# Fitting a minibinder to ribosomal protein L7/L12

An exposed isoleucine sits just past a pair of lysines on the 50S ribosomal protein L7/L12 of *Dietzia timorensis*, a greasy side chain in charged company. This is the site our 91-residue minibinder faces.

Target sequence: MFGFNDSARRIHRLEAQVAAHEQTIAQLCEKLGIEPTRSSAPTIVATGAPLADEEKRLLGEGKKIGAIKAYRERTGANLVDAKEAVEGGL

Starting binder: SFEIEELERKTNEIAAAAAAAESKEELKKIKKEAENLFDKNLHFIAERMKKKAKAKGKDEAEELEEEIRELEALGERLMDIVEAIDARLDA

Here is the predicted structure of the unmutated complex.
């Protein structure tokens, strides 16, 4: 929805906080020698690693397939998961 | 399977059309067709992944995994075709 920058900024902040928390949890699990078994809840499992700046740039240029390819090359995700991540299954 | 062979034939047709295209209008049309075929290809992958998760025998799971690999290769070709079209549209 164009013109709702305030809501978009709030959503972006929340997404950044979630990503930061997940990164911290992963680091703590590694340091503690804990395997993260199903620490990725089903809601989070629908989204892999966050989009990188390059993938966001490609999406802004209308190059969705290019963003999927870049995401897959960076993360090793399969094609289905990469498509879902790019299409906003965050 | 017939579905995979059909997808491969259409992918070849899209590649040939992109190579022959002489205008940006033609390229945009071909890009749309390639994107539609990519979505269909991924639908077939998702279907086979669901069947593999429910497979009752090792032979069934291996056959489905083979089909998934074939479909993934086609998906990679389609992504390369679209990327090449985008590069030409930017030129």
């Amino acid at each position: 929805m164009f013109g709702f920058n305030d809501s978009a900024r709030r959503i972006h902040r929340l997404e950044a906080q979630v990503a930061a928390h997940e990164q911290t949890i992963a680091q703590l699990c590694e340091k503690l020698g804990i395997e993260p078994t199903r620490s990725s809840a089903p809601t989070i499992v629908a989204t892999g690693a966050p989009l990188a700046d390059e993938e966001k740039r490609l999406l802004g240029e209308g190059k969705k397939i290019g963003a999927i390819k870049a995401y897959r090359e960076r993360t090793g995700a399969n094609l289905v998961d990469a498509k879902e991540a790019v299409e906003g299954g965050l | 399977s017939f579905e995979i062979e059909e997808l491969e034939r259409k992918t070849n047709e899209i590649a040939a059309a992109a190579a022959a295209a002489e205008s940006k209008e033609e390229l945009k049309k071909i890009k749309k067709e390639a994107e539609n075929l990519f979505d269909k290809n991924l639908h077939f992958i998702a279907e086979r992944m669901k069947k593999k998760a429910k497979a009752k025998g090792k032979d069934e799971a291996e056959e489905l995994e083979e089909e998934i690999r074939e479909l993934e290769a086609l998906g990679e070709r389609l992504m390369d075709i679209v990327e090449a079209i985008d590069a030409r549209l930017d030129a």

Every structure and binding outcome here is computed, and none has been measured.

That isoleucine, Ile65, forms a hydrophobic patch with the target's Ile68, Leu79 and Val80, bordered by Lys63, Lys64, Lys69, Arg72, Lys83 and Glu87. The binder meets it with its second and third helices. Each candidate changes the baseline, the best design at that point, and is compared with it.

## 1. D39Y and L42H

The double mutant should bind about as well as the baseline. The binder's Asp39 sits near the target's like-charged Glu87, whereas Tyr39 rests against target Lys64 and Lys83. His42 keeps the leucine's contacts with target Val80 and Lys83 but loses Leu79. The effects may cancel or both be small, and neither change is kept.

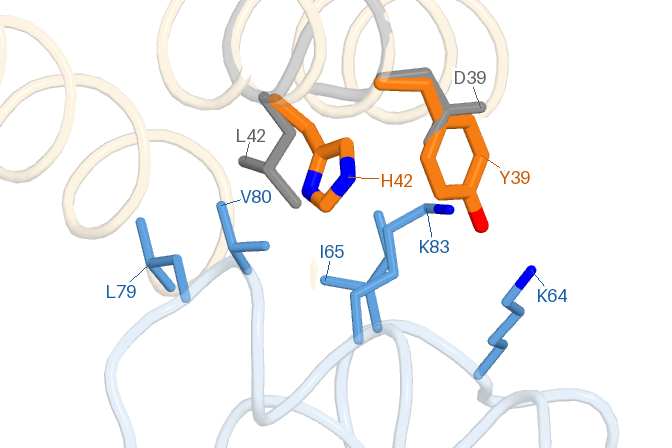
D39Y and L42H near target Lys64, Leu79, Val80 and Lys83, with old side chains gray, new ones orange and target residues blue. The close-ups each come from a single predicted structure, whose polar contacts are dashed; the text follows the consensus of the predictions, so the two can differ.

## 2. E76K

E76K brings no predicted change in binding. The binder's Glu76 forms a salt bridge with target Arg72, and the lysine lies against that arginine despite their matching charges. This bridge seems dispensable, though the baseline keeps it.

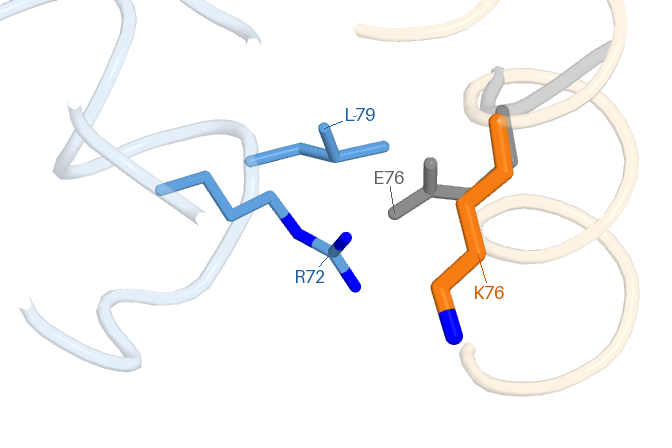
E76K beside target Arg72 and Leu79.

## 3. V82Y

The prediction for V82Y is a large loss of affinity. Valine and tyrosine both contact target Ile65, so the contacts alone don't explain it. Plausibly, a snug spot for valine cannot accommodate an aromatic ring.

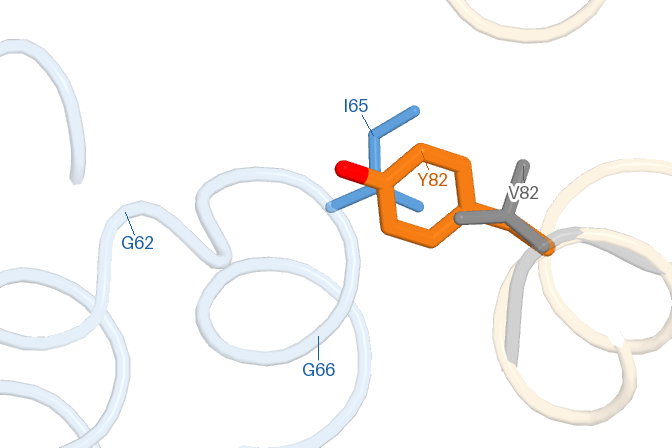
V82Y with target Gly62, Ile65 and Gly66.

## 4. M79W

After M79W, modelled binding falls sharply. The binder's Met79 touches target Ile65, Lys69 and Leu79. Tryptophan keeps these and adds Arg72, while binder Leu42 loses target Val80. The rigid ring may be too bulky for this central position, whatever else it reaches.

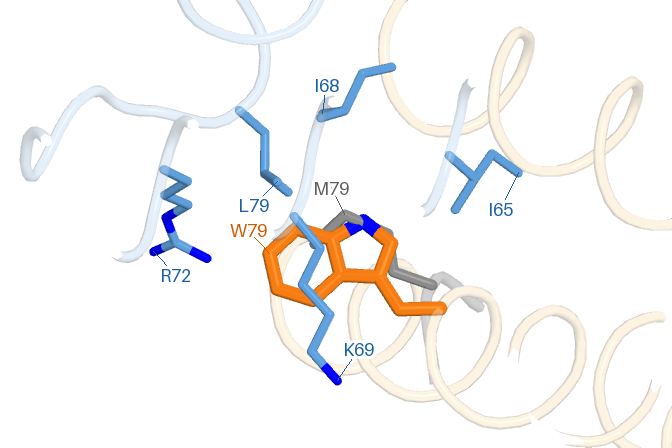
M79W among target Ile65, Ile68, Lys69, Arg72 and Leu79.

## 5. K31Y

The K31Y mutant should bind less tightly than the baseline. The binder's Lys31 only grazes target Gly62, and tyrosine merely brushes Gly62 and Lys63. Binder Leu42 again loses target Val80, but so it did with E76K, leaving the cause unclear.

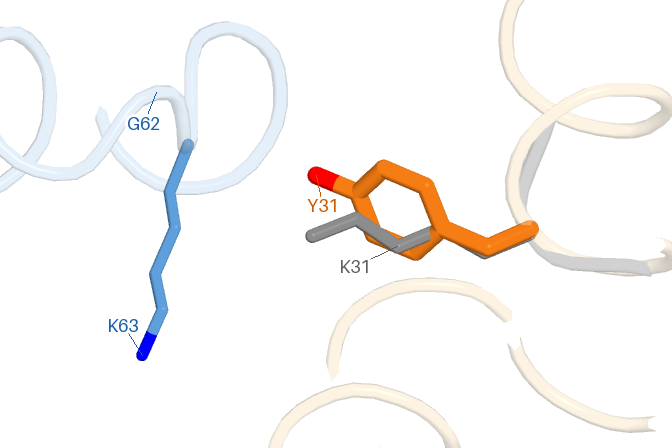
K31Y near target Gly62 and Lys63.

## 6. M79V

M79V makes an equally good binder, by prediction. Valine holds target Ile65 and Lys69 but falls short of Leu79. Elsewhere, binder Asp39 gains a salt bridge to target Lys64, while binder Asp80 loses its bridge to Lys69. Methionine's full reach appears optional, but the baseline stands.

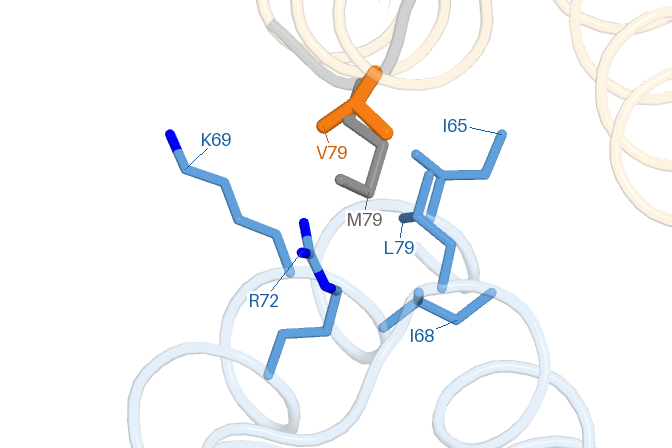
M79V among target Ile65, Ile68, Lys69, Arg72 and Leu79.

## 7. G75M

G75M is computed to reduce affinity. Methionine turns the glycine's faint contact with target Leu79 into real packing, but binder Glu72 loses that leucine and binder Ile45 loses target Val80. Filling the gap may push neighboring side chains off the patch.

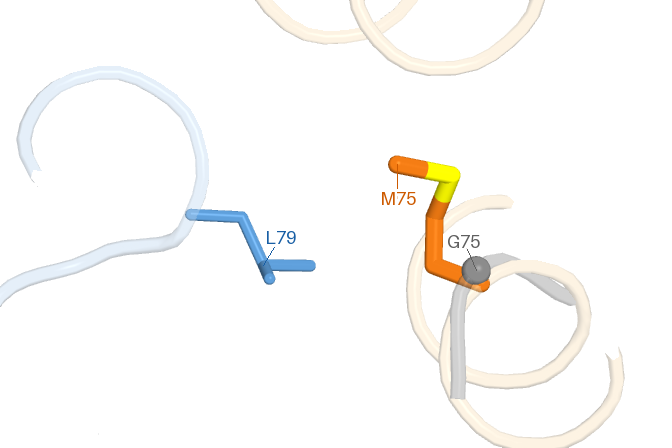
G75M next to target Leu79.

## 8. M49S and E83Y

Predicted binding weakens after M49S and E83Y. The binder's Met49 skims target Asn78 and Val80, and serine makes no lasting contact. Binder Glu83 both lies against and forms a salt bridge with target Lys69, which tyrosine hardly reaches. The lost charge pair is a likely cause, though the two changes cannot be separated.

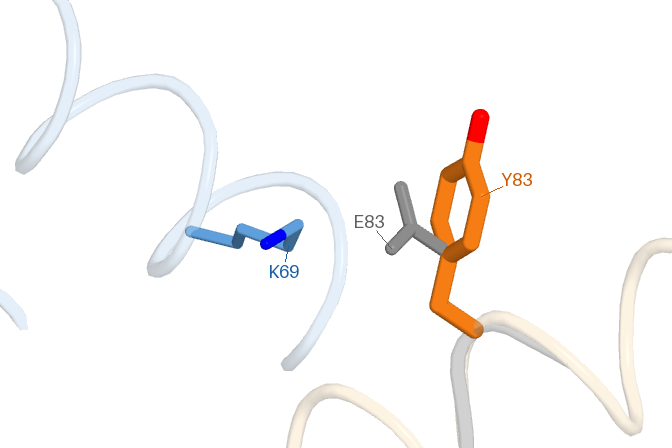
E83Y beside target Lys69.

## 9. L42H and M79S

This pair should bind more weakly than the baseline. His42 again gives up target Leu79, and Ser79 keeps only Lys69, letting go of Ile65 and Leu79. Since the histidine was tolerated alongside D39Y, suspicion falls on the small, polar serine leaving Ile65 less covered, but serine is never tested alone.

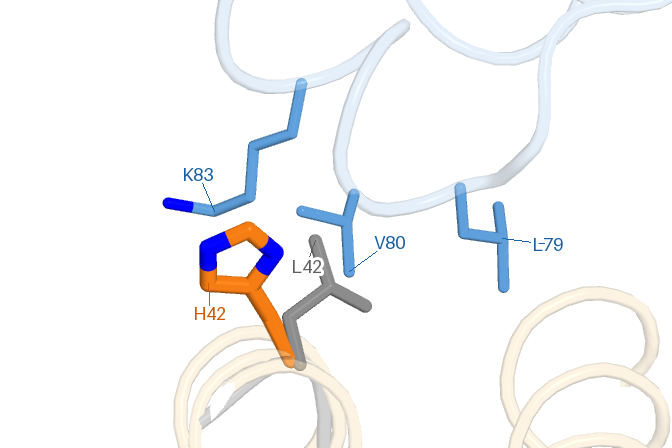
L42H facing target Leu79, Val80 and Lys83.

## 10. D86A

D86A gives a worse predicted binder. The binder's Asp86 rests against target Lys63, while alanine has no stable contact with the target. A negative charge beside that lysine probably helps even without a formal salt bridge.

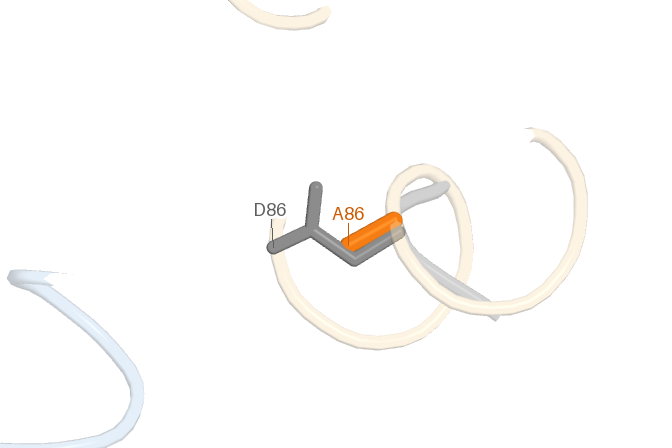
D86A, with no target residue close enough to be drawn.

## 11. D80Y

The prediction for D80Y is roughly neutral. The binder's Asp80 trades its salt bridge with target Lys69 for a tyrosine lying along that lysine. The binder also shifts on the target, which makes the swap hard to interpret. Aspartate stays.

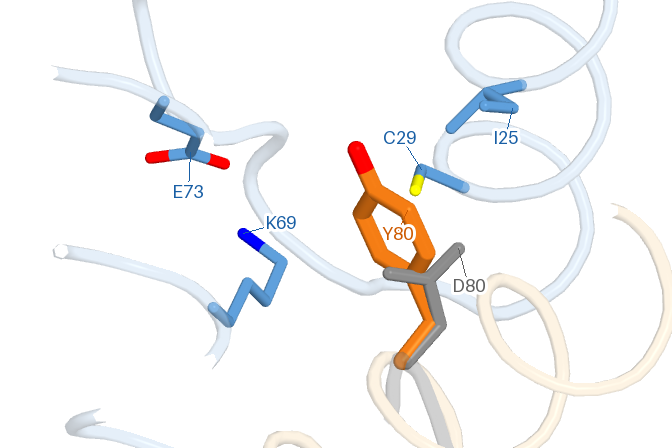
D80Y with target Ile25, Cys29, Lys69 and Glu73.

## 12. L42A

Modelled binding improves after L42A, which becomes the baseline. Alanine drops the leucine's contacts with target Leu79 and Val80, keeping Lys83. Around it, binder Phe38 reaches target Lys83, Asp39 forms a salt bridge with Lys64, and Ile45 meets target Leu79, which binder Glu72 and Met79 release. The smaller side chain may let the helix settle more comfortably.

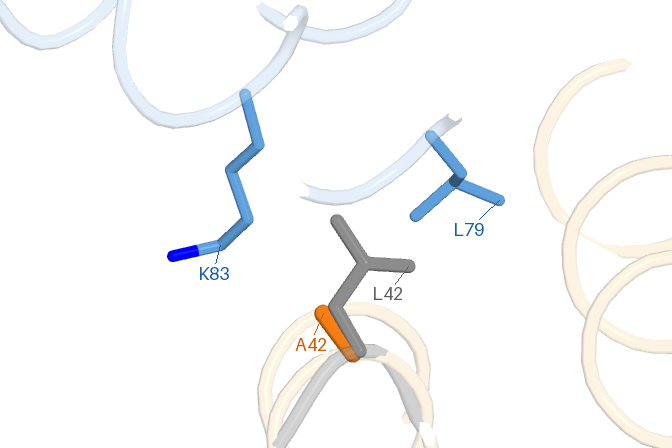
L42A near target Leu79 and Lys83.

## 13. D86L

The D86L mutant should bind far less tightly than the new baseline. Leucine only brushes target Lys63, where aspartate sat against it. Binder Glu83 also abandons target Lys69, salt bridge included, for a hydrogen bond to the Gly66 backbone. As with alanine, removing the acid seems costly.

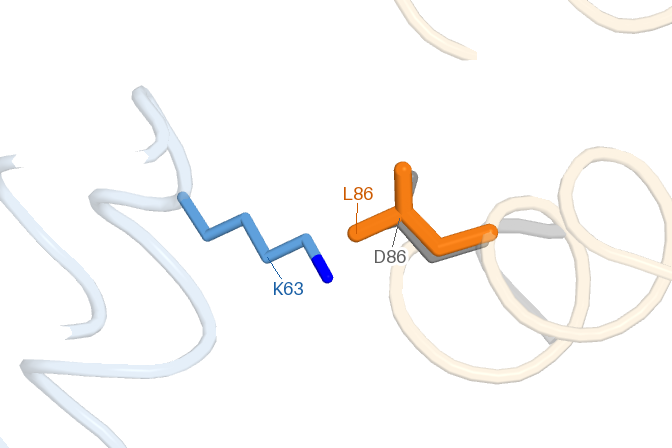
D86L beside target Lys63.

## 14. K50R

K50R leaves predicted binding about where it was. Neither side chain makes lasting contact with the target, and the charge is preserved, so little effect is unsurprising. The baseline keeps lysine.

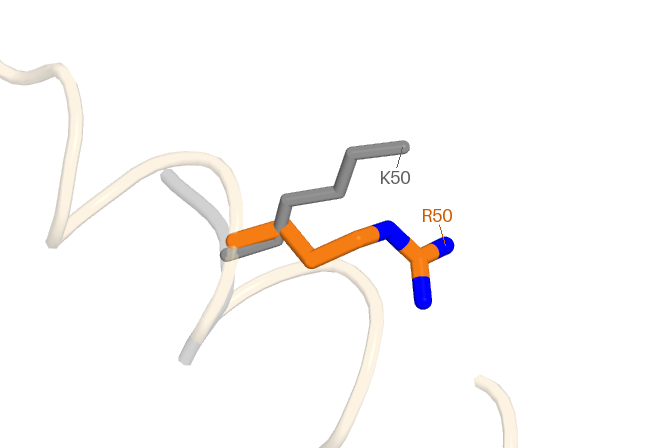
K50R, with no target residue near enough to show.

## 15. L7V and M79E

Together, L7V and M79E are predicted to enhance affinity, and both enter the baseline. Binder position 7, in the first helix, stays clear of the target. In the L42A background, Met79 touches target Ile65, Lys69 and Arg72. Glutamate keeps the first two and forms a salt bridge with Arg72, though binder Phe38 loses target Lys83 and Ile45 loses Leu79.

Glutamate's carbon stem can cover Ile65 while its tip pairs with the arginine. That is a plausible source of the gain, but no candidate separates it from L7V.

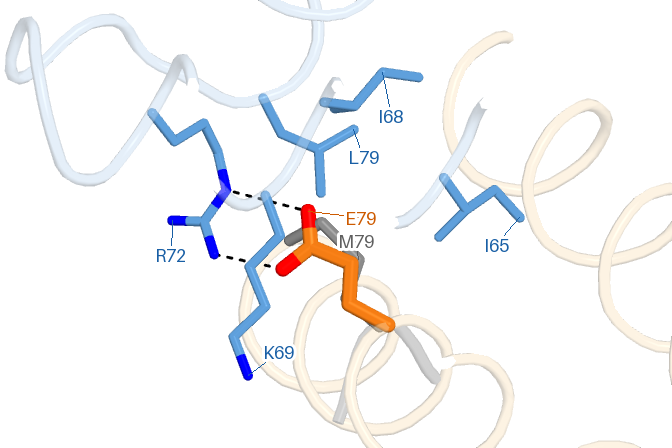
M79E among target Ile65, Ile68, Lys69, Arg72 and Leu79.

## 16. F38M and A42K

Computed binding drops steeply after F38M and A42K. In the baseline, binder Phe38 covers target Ile65, Ile68 and Leu79, and Ala42 touches Lys83. The mutant has no reliably predicted placement, so its contacts are unknown. Losing the ring, putting a positive charge beside target Lys83, or both could be responsible.

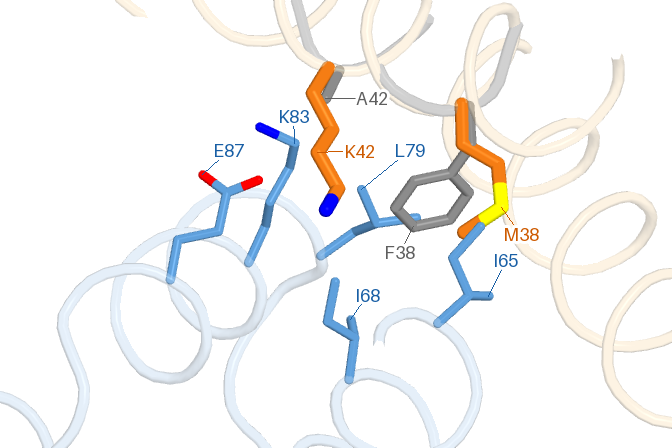
F38M and A42K laid onto the earlier design's pose, with target Ile65, Ile68, Leu79, Lys83 and Glu87.

## What this target wants

The best design overall is candidate 15, carrying L7V, L42A and M79E. It is predicted to bind better than the start, with a confidently modelled interface.

Final binder: SFEIEEVERKTNEIAAAAAAAESKEELKKIKKEAENLFDKNAHFIAERMKKKAKAKGKDEAEELEEEIRELEALGERLEDIVEAIDARLDA

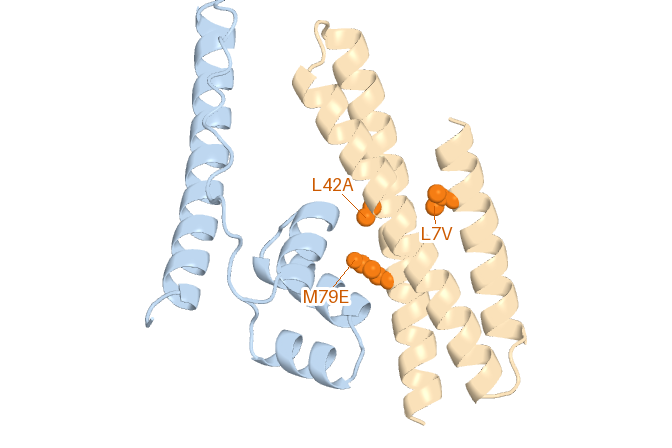
The final complex, with the target pale blue, the binder pale orange and the changed side chains as orange spheres.

The predictions favor a closely fitted hydrophobic center. The binder's Phe38 spans target Ile65, Ile68 and Leu79, Val82 also meets Ile65, and Ile45 and Met49 cover Val80. Small residues are favored at binder positions 42 and 75. Position 79 appears to need a medium-sized side chain that reaches Ile65, with glutamate, which also pairs with Arg72, present in the best design.

Around that center, the predictions favor acids facing the target's positive charges. Binder Asp86 and Asp90 sit by Lys63, Glu83 by Lys69, and Asp39 by Lys64 and Lys83. The evidence is clearest for Asp86, while Glu76 and Asp80 appear replaceable.

The changes to avoid, by these predictions, are large aromatics at binder positions 79 and 82, tyrosine at 31, methionine at 75, nonpolar replacements for Asp86, and the combination of F38M with A42K.